The target is a DUF6314 domain-containing protein from Pseudonocardiaceae.

Target sequence: MQYWPVPDLAAYFGGAWRLDREIRTADGDPAGEVTGTATFTEAGGVLVYHEEGELRLGGYTGPVTRTLHYRPAGPGRAAVHFDHGGFFHDLDLRTGHWTADHPCRADFYRGEYCVTGAARWRQEWAVRGPAKDHVIVSRFTR

Starting minibinder sequence: MTLQEELEQLTPEQLKEFLRRVDERFGGYPKLKNMEKMSIKDFAKFMNIFHSSDVIEEVKEIARELR

Structure prediction before any mutation:
């Protein structure tokens, strides 16, 4: 796989993206999906990620939002935080590919970022824990 | 007990208060606008997918406090 290097996160990510997210459970069932828009906006030296989408999960359909803060840590690098301030994972996209771990006591989250073109990237999060085993794939285009 | 099993023991009025408390404490990420329209099964699934086991245990305690 050839990846698209991202030495400047704000230059690459800034603006609006179409979001298509899929969730699969350990049973192999498609468990849910989110479709919508994600934006990255520079504010006070931070790249603010915000998504607004429609969640379809079981019999539920309705609006969902998510905010993350990408705090710059050098060329192509950031520390990603939840909007409440807690650390989520590090990021280094100088090669256009990154794997990240987020241990959370009883659960383990492994993320993968793949930048595949000037206007196409995705991330995948594999989640394992005592009562959970699922994968979330998020695809971004513009 | 699973979160689904805990919630199935609540009355409809207790469920309404449960959702209010969950929204107050955890409504910033991911934020649902229409949590009251989810079945108990779908809500438990949402929590399992989008929140850590530690958060789920805290949410179960909210349900226990209301019983």
């Amino acid at each position: 796989m050839q990846y698209w290097p991202v030495p400047d996160l704000a230059a690459y990510f800034g603006g609006a993206w179409r979001l298509d997210r899929e969730i699969r459970t350990a049973d192999g069932d498609p468990a849910g999906e989110v479709t919508g828009t994600a934006t990255f906006t520079e504010a006070g030296g931070v790249l603010v990620y915000h998504e607004e989408g429609e969640l379809r999960l079981g019999g539920y359909t309705g609006p969902v939002t998510r905010t993350l803060h990408y705090r710059p840590a050098g060329p192509g690098r950031a520390a990603v935080h939840f909007d409440h301030g807690g650390f989520f994972h590090d990021l280094d996209l100088r090669t256009g590919h990154w794997t990240a771990d987020h241990p959370c006591r009883a659960d383990f989250y492994r993320g993968e970022y793949c930048v595949t073109g000037a206007a196409r990237w995705r991330q995948e999060w594999a989640v394992r824990g005592p009562a959970k085993d699922h994968v979330i794939v998020s695809r971004f285009t513009r | 007990m699973t979160l689904q099993e805990e919630l199935e023991q609540l009355t409809p009025e207790q469920l309404k208060e449960f959702l209010r408390r969950v929204d107050e404490r955890f409504g910033g990420y991911p934020k649902l606008k229409n949590m009251e329209k989810m079945s108990i099964k779908d809500f438990a699934k949402f929590m399992n997918i989008f929140h850590s086991s530690d958060v789920i245990e805290e949410v179960k305690e909210i349900a226990r406090e209301l019983r």

All structures and binding outcomes here come from computation, not experiment.

The first design puts phenylalanine in place of the binder's Lys45 and glutamate in place of Ser52, and predicted affinity is lower than for the starting reference. Phe45 keeps the contact with target Leu57 and adds Ala31, while Glu52 reaches beyond target Cys104 to Phe82 and His102. However, a binder loop loses its backbone hydrogen bonds to target Pro63 and Thr65, which may outweigh the gains.

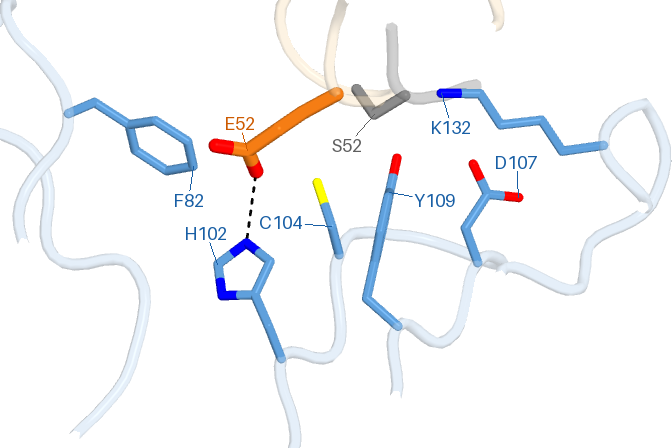
Glutamate in place of Ser52 near target Phe82, His102 and Cys104, with the old side chain gray, the new one orange and target residues blue. The close-ups each come from a single predicted structure, whose polar contacts are dashed; a bond that most other predictions lack is treated as absent in the text.

With valine in place of Leu32 and leucine in place of Phe50, predicted binding is greatly reduced. In the reference, Leu32 rests against target Tyr60 and Val64, and Phe50 against target Ile23 and Leu55. Smaller side chains may underfill these hydrophobic patches, though the variant's placement is too uncertain to tell.

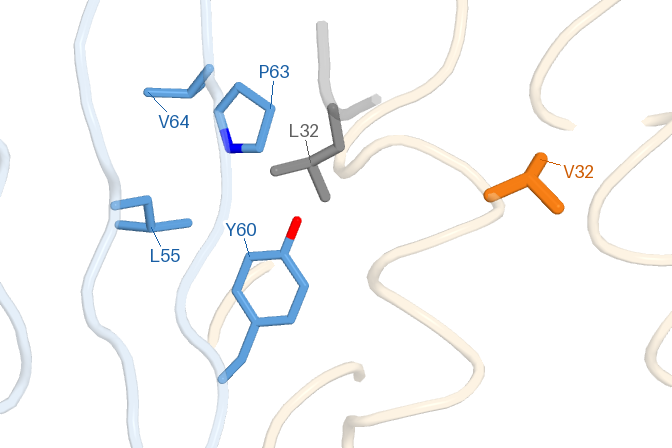
Valine in place of Leu32, overlaid on the reference pose beside target Leu55, Tyr60 and Val64.

Leucine in place of Lys33 and aspartate in place of Asn34 give higher predicted affinity. Leu33 preserves the backbone hydrogen bond and packing with target Pro63, and Asp34 settles against that proline, which asparagine only grazed. A closer fit around the ring may explain the gain, though neither mutation can be credited alone. This design becomes the reference.

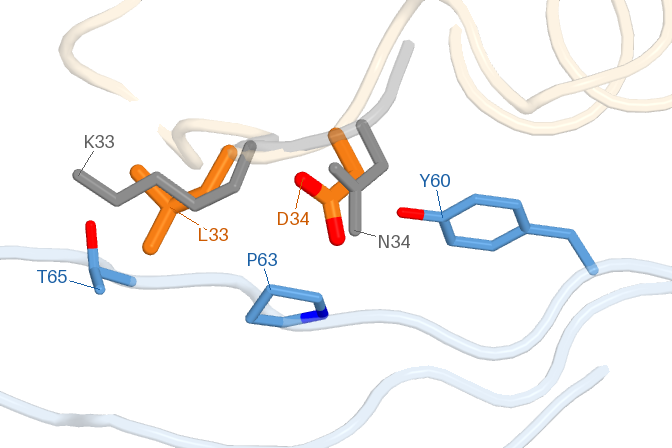
Leucine in place of Lys33 and aspartate in place of Asn34, with target Tyr60, Pro63 and Thr65.

The next design has asparagine in place of Lys37 and tyrosine in place of Lys45, and its predicted binding is reduced. Position 37 still only brushes target Tyr60, and Tyr45 lies against target Leu57 as lysine did. Binder Ile49 even gains packing with target His134, so the contacts do not explain the decline.

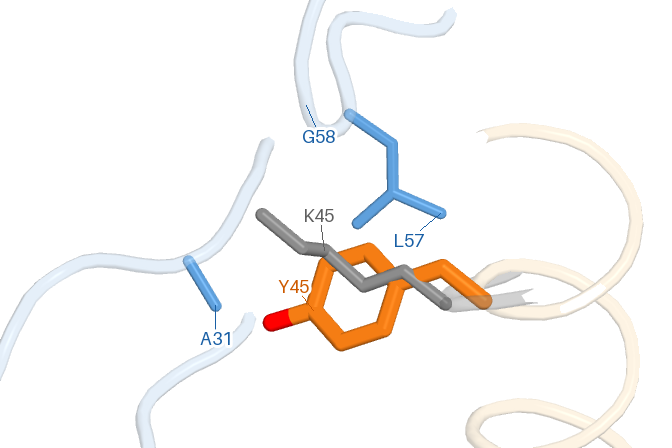
Tyrosine in place of Lys45, beside target Ala31, Leu57 and Gly58.

Combining arginine in place of Lys37 with tyrosine in place of both Phe46 and Phe50 makes predicted affinity much lower. Position 37 stays peripheral. Neither tyrosine keeps phenylalanine's contact with target Leu55, and Tyr50 also loses target Ile136. A hydroxyl at position 50 may suit this nonpolar patch poorly, although its effect is not isolated.

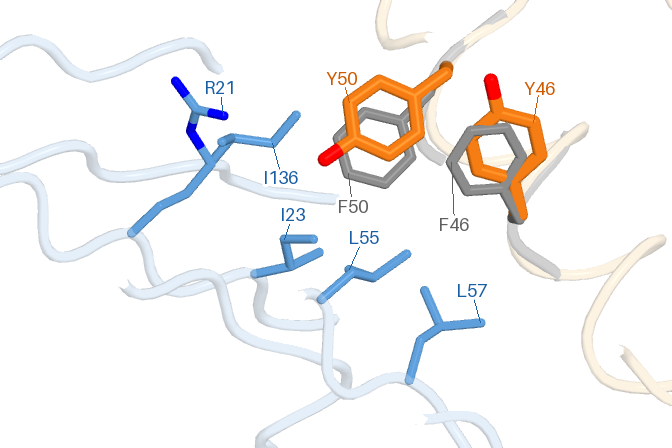
Tyrosine in place of Phe46 and Phe50, among target Ile23, Leu55, Leu57 and Ile136.

With glutamate in place of both Leu33 and Lys45, predicted binding is reduced. Glu45 still meets target Leu57, but Glu33 gives up the packing and backbone hydrogen bond with target Pro63. Binder Tyr29 also loses its hydrogen bond to target Arg66. A loosened loop is a plausible cause.

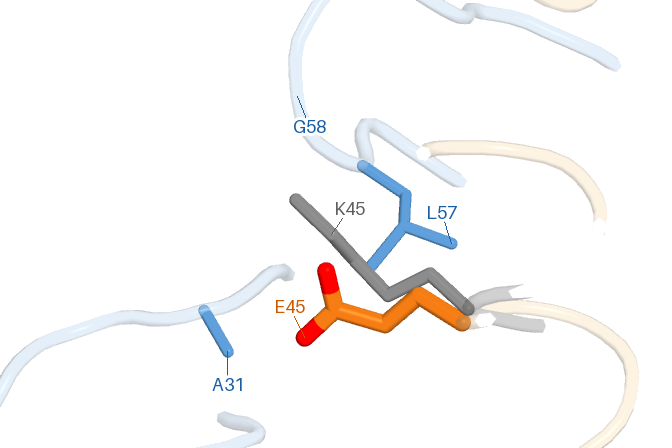
Glutamate in place of Lys45, near target Ala31, Leu57 and Gly58.

Glutamate in place of Tyr29 and leucine in place of Asp34 leave predicted affinity far lower, with no reliable model of the complex. Tyr29 had lain against target Arg66 and Phe82, and Asp34 against target Pro63. Glutamate could in principle pair with arginine, but probably cannot replace the broad packing surface of a ring.

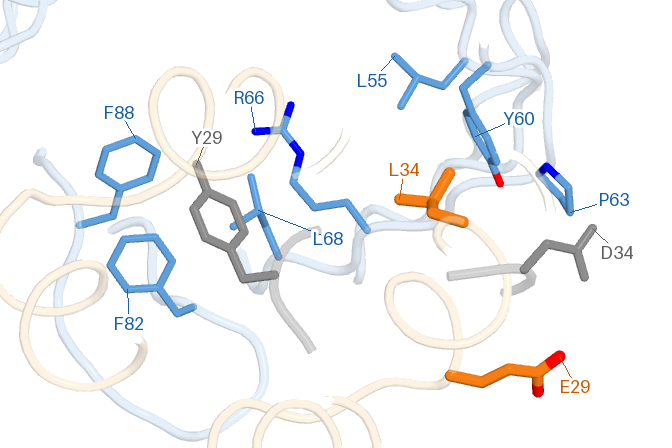
Glutamate in place of Tyr29 and leucine in place of Asp34, overlaid on the reference pose near target Pro63, Arg66 and Phe82.

A design with alanine in place of Pro30, phenylalanine in place of Met38 and tyrosine in place of Asn48 shows sharply reduced predicted binding. The original residues touch target Arg66, Tyr60 and Lys132, respectively. Because the mutations span the interface and the new pose is doubtful, the cause remains open.

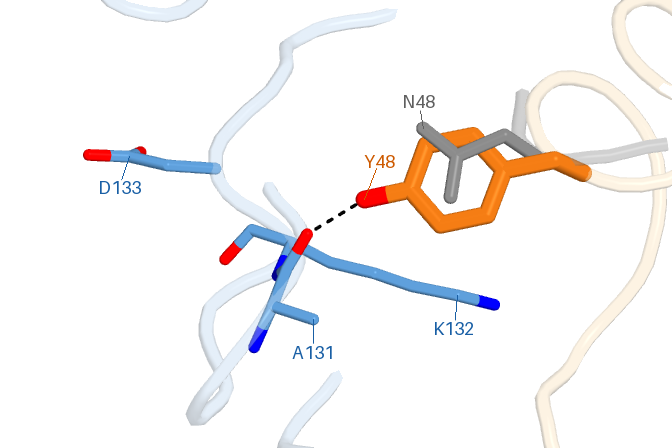
Tyrosine in place of Asn48, with target Ala131, Lys132 and Asp133.

For proline in place of Leu32, arginine in place of Asn48 and aspartate in place of Ser53, predicted affinity is lower. Pro32 packs against target Tyr60, but Arg48 loses asparagine's hold on target Lys132. Asp53 keeps the backbone hydrogen bond to target Asp107 while trading serine's side-chain bond for a probably repulsive negative charge. The neighbouring salt bridge from binder Asp54 to target Arg105 also disappears.

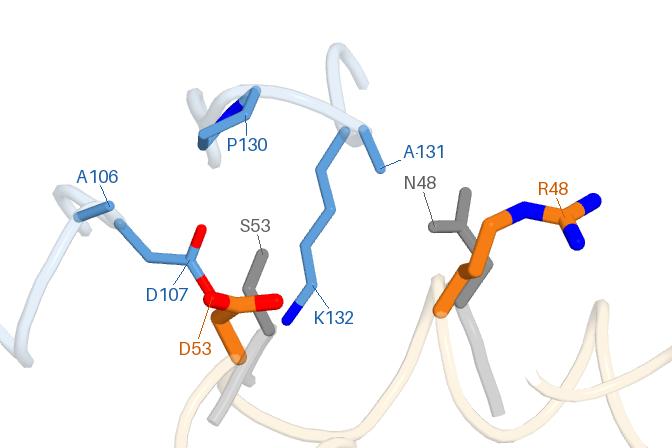
Aspartate in place of Ser53 and arginine in place of Asn48, near target Asp107, Ala131 and Lys132.

Phenylalanine in place of both Tyr29 and Ile49, together with valine in place of Ile56, reduces predicted binding. Phe49 adds packing with target Ala31 and His134, while Val56 loses a marginal contact with target Lys132. Phe29 no longer engages target Arg66 or Phe82, and packing by binder Phe46 and Asn48 is also diminished. Extra bulk at position 49 may displace its neighbours.

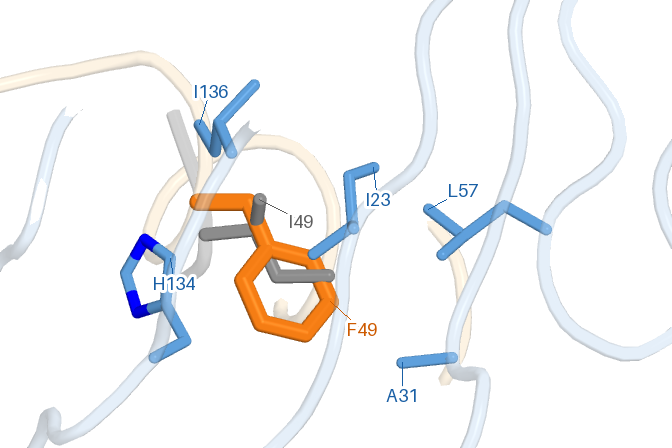
Phenylalanine in place of Ile49, among target Ile23, Ala31, Leu57 and His134.

When the binder carries asparagine in place of Lys31 and alanine in place of Asp54, predicted affinity is much lower. No dependable pose emerges. Alanine cannot make aspartate's salt bridge to target Arg105, and asparagine may disturb the backbone pairing between position 31 and target Thr65.

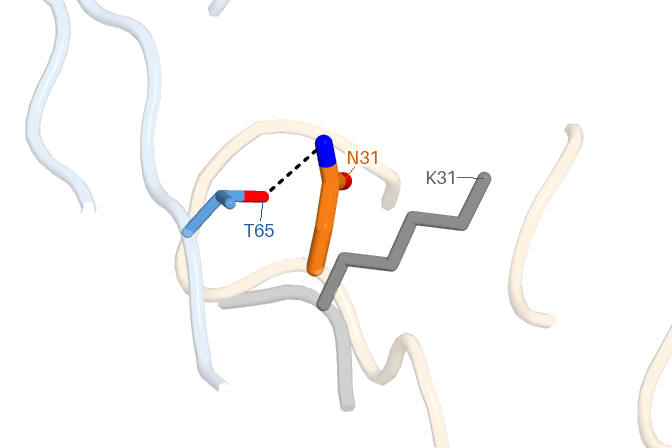
Asparagine in place of Lys31, beside target Thr65.

Alanine in place of Asp34 and arginine in place of Met38 greatly reduce predicted binding. The old side chains cover target Pro63 and Tyr60, respectively. Shortening one and charging the other could spoil that fit, but the variant cannot be placed reliably enough to check.

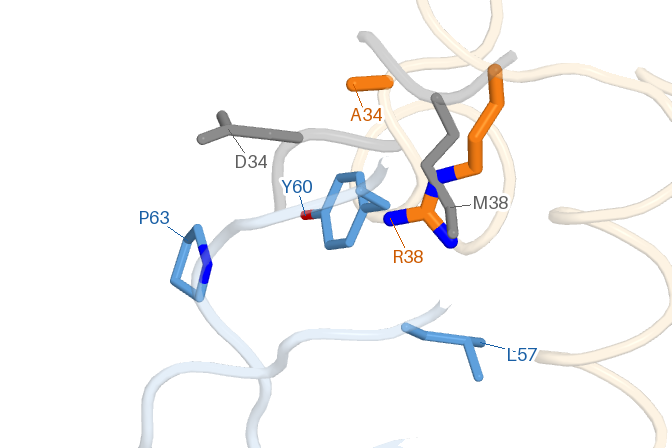
Arginine in place of Met38 and alanine in place of Asp34, with target Leu57, Tyr60 and Pro63.

Another design has isoleucine in place of Tyr29, glutamine in place of Lys45 and tyrosine in place of Phe46; its predicted affinity is lower. Gln45 stays on target Leu57, while Tyr46 shifts from that residue to target Val64. Ile29 makes no lasting contact, and binder Ser53 loses its backbone hydrogen bond to target Asp107. These losses may outweigh the packing gained elsewhere.

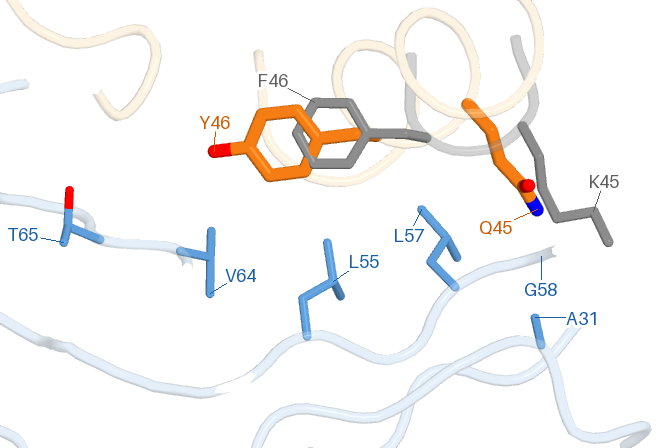
Tyrosine in place of Phe46 and glutamine in place of Lys45, near target Leu55, Leu57 and Val64.

With methionine in place of Pro30, tyrosine in place of Phe46 and threonine in place of Ser53, predicted binding is greatly improved. Met30 meets target Val64, whereas proline touched Arg66. Thr53 retains serine's hydrogen bonding to target Asp107 and adds contact with Ala106, plausibly through its extra methyl group. Tyr46 now only skims target Leu55 and Leu57, and binder Tyr29 trades target Arg66 for His84. The new packing may drive the gain, but no mutation is isolated. All three pass into the new reference.

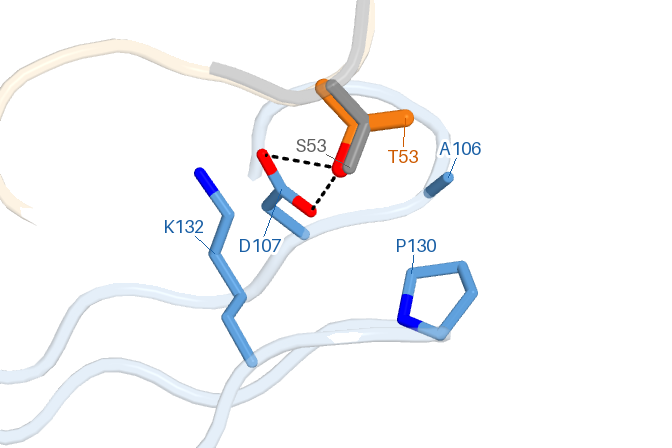
Threonine in place of Ser53, with target Ala106, Asp107, Pro130 and Lys132.

Alanine in place of Leu7 and glutamine in place of Glu36 yield higher predicted affinity. Neither position contacts the target consistently, before or after. Binder Leu32 gains packing against target Leu55, so the effect may be indirect, though the contacts do not show how. The reference now includes both mutations.

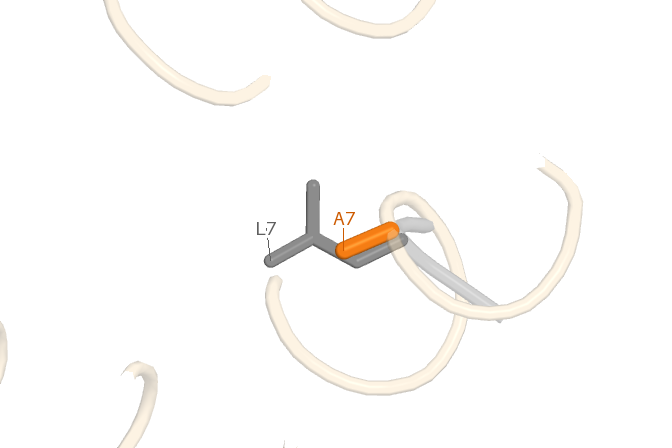
Alanine in place of Leu7, with no target residue close enough to draw.

Putting isoleucine in place of Lys31 and valine in place of Asp54 leaves predicted binding severely reduced. Val54 still touches target Arg105 but forms no salt bridge. Ile31 loses the backbone hydrogen bond to target Thr65, binder Leu33 loses its bond to target Pro63, and binder Leu32 leaves target Leu55 and Val64. The released loop and the missing charge may both contribute.

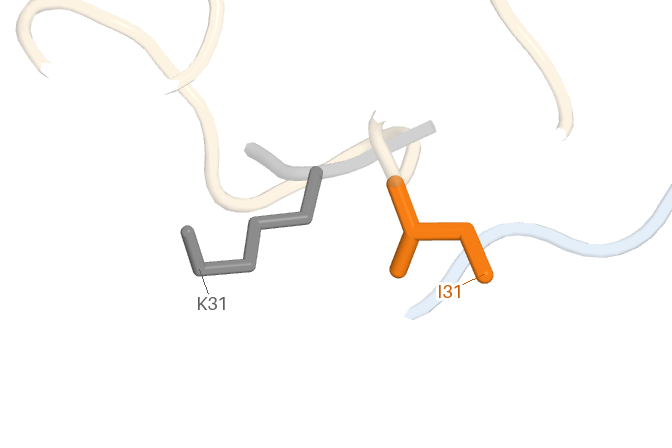
Isoleucine in place of Lys31, with the old binder overlaid on the new pose and no target residue close enough to draw.

The best design overall carries Ala7, Met30, Leu33, Asp34, Gln36, Tyr46 and Thr53. Its interface is confidently modelled, and its predicted affinity is far higher than that of the starting binder.

Final sequence: MTLQEEAEQLTPEQLKEFLRRVDERFGGYMKLLDMQKMSIKDFAKYMNIFHSTDVIEEVKEIARELR

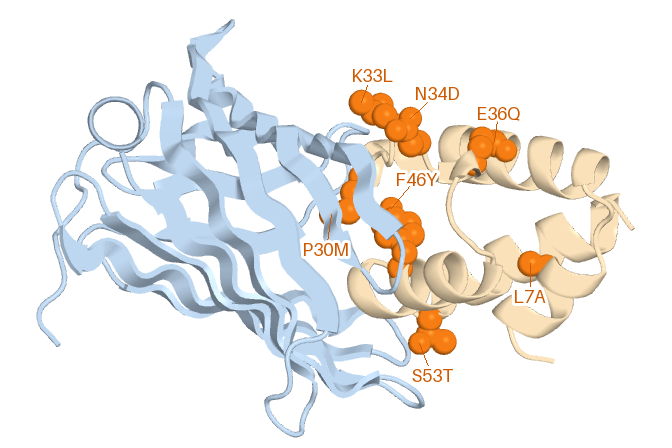
The whole final complex, with the target pale blue, the binder pale orange and side chains that differ from the start as orange spheres.

The predictions favor a binder loop that pairs with the target's strand, the backbones of Lys31 and Leu33 bonding to target Thr65 and Pro63. Around this pairing, they favor Tyr29 against target Phe82 and His84, hydrophobic Met30 and Leu32 against target Val64, and Asp34 and Met38 against target Tyr60.

Further along the binder, nonpolar Ile49 and Phe50 suit the target patch of Ile23, Leu55 and Ile136, while Asn48 hydrogen-bonds to target Ala131 and Lys132. The favored designs have a small hydroxyl side chain at position 53 for target Asp107, and aspartate at 54 for target Arg105.

Since the mutations come in groups, the cautions are inferences. The predictions disfavor replacing Tyr29 or Lys45, shrinking Phe50 or making it polar, enlarging Asn48, placing a negative charge at 53 and removing the one at 54. Added packing does not appear to make up for losing the loop's backbone pairing.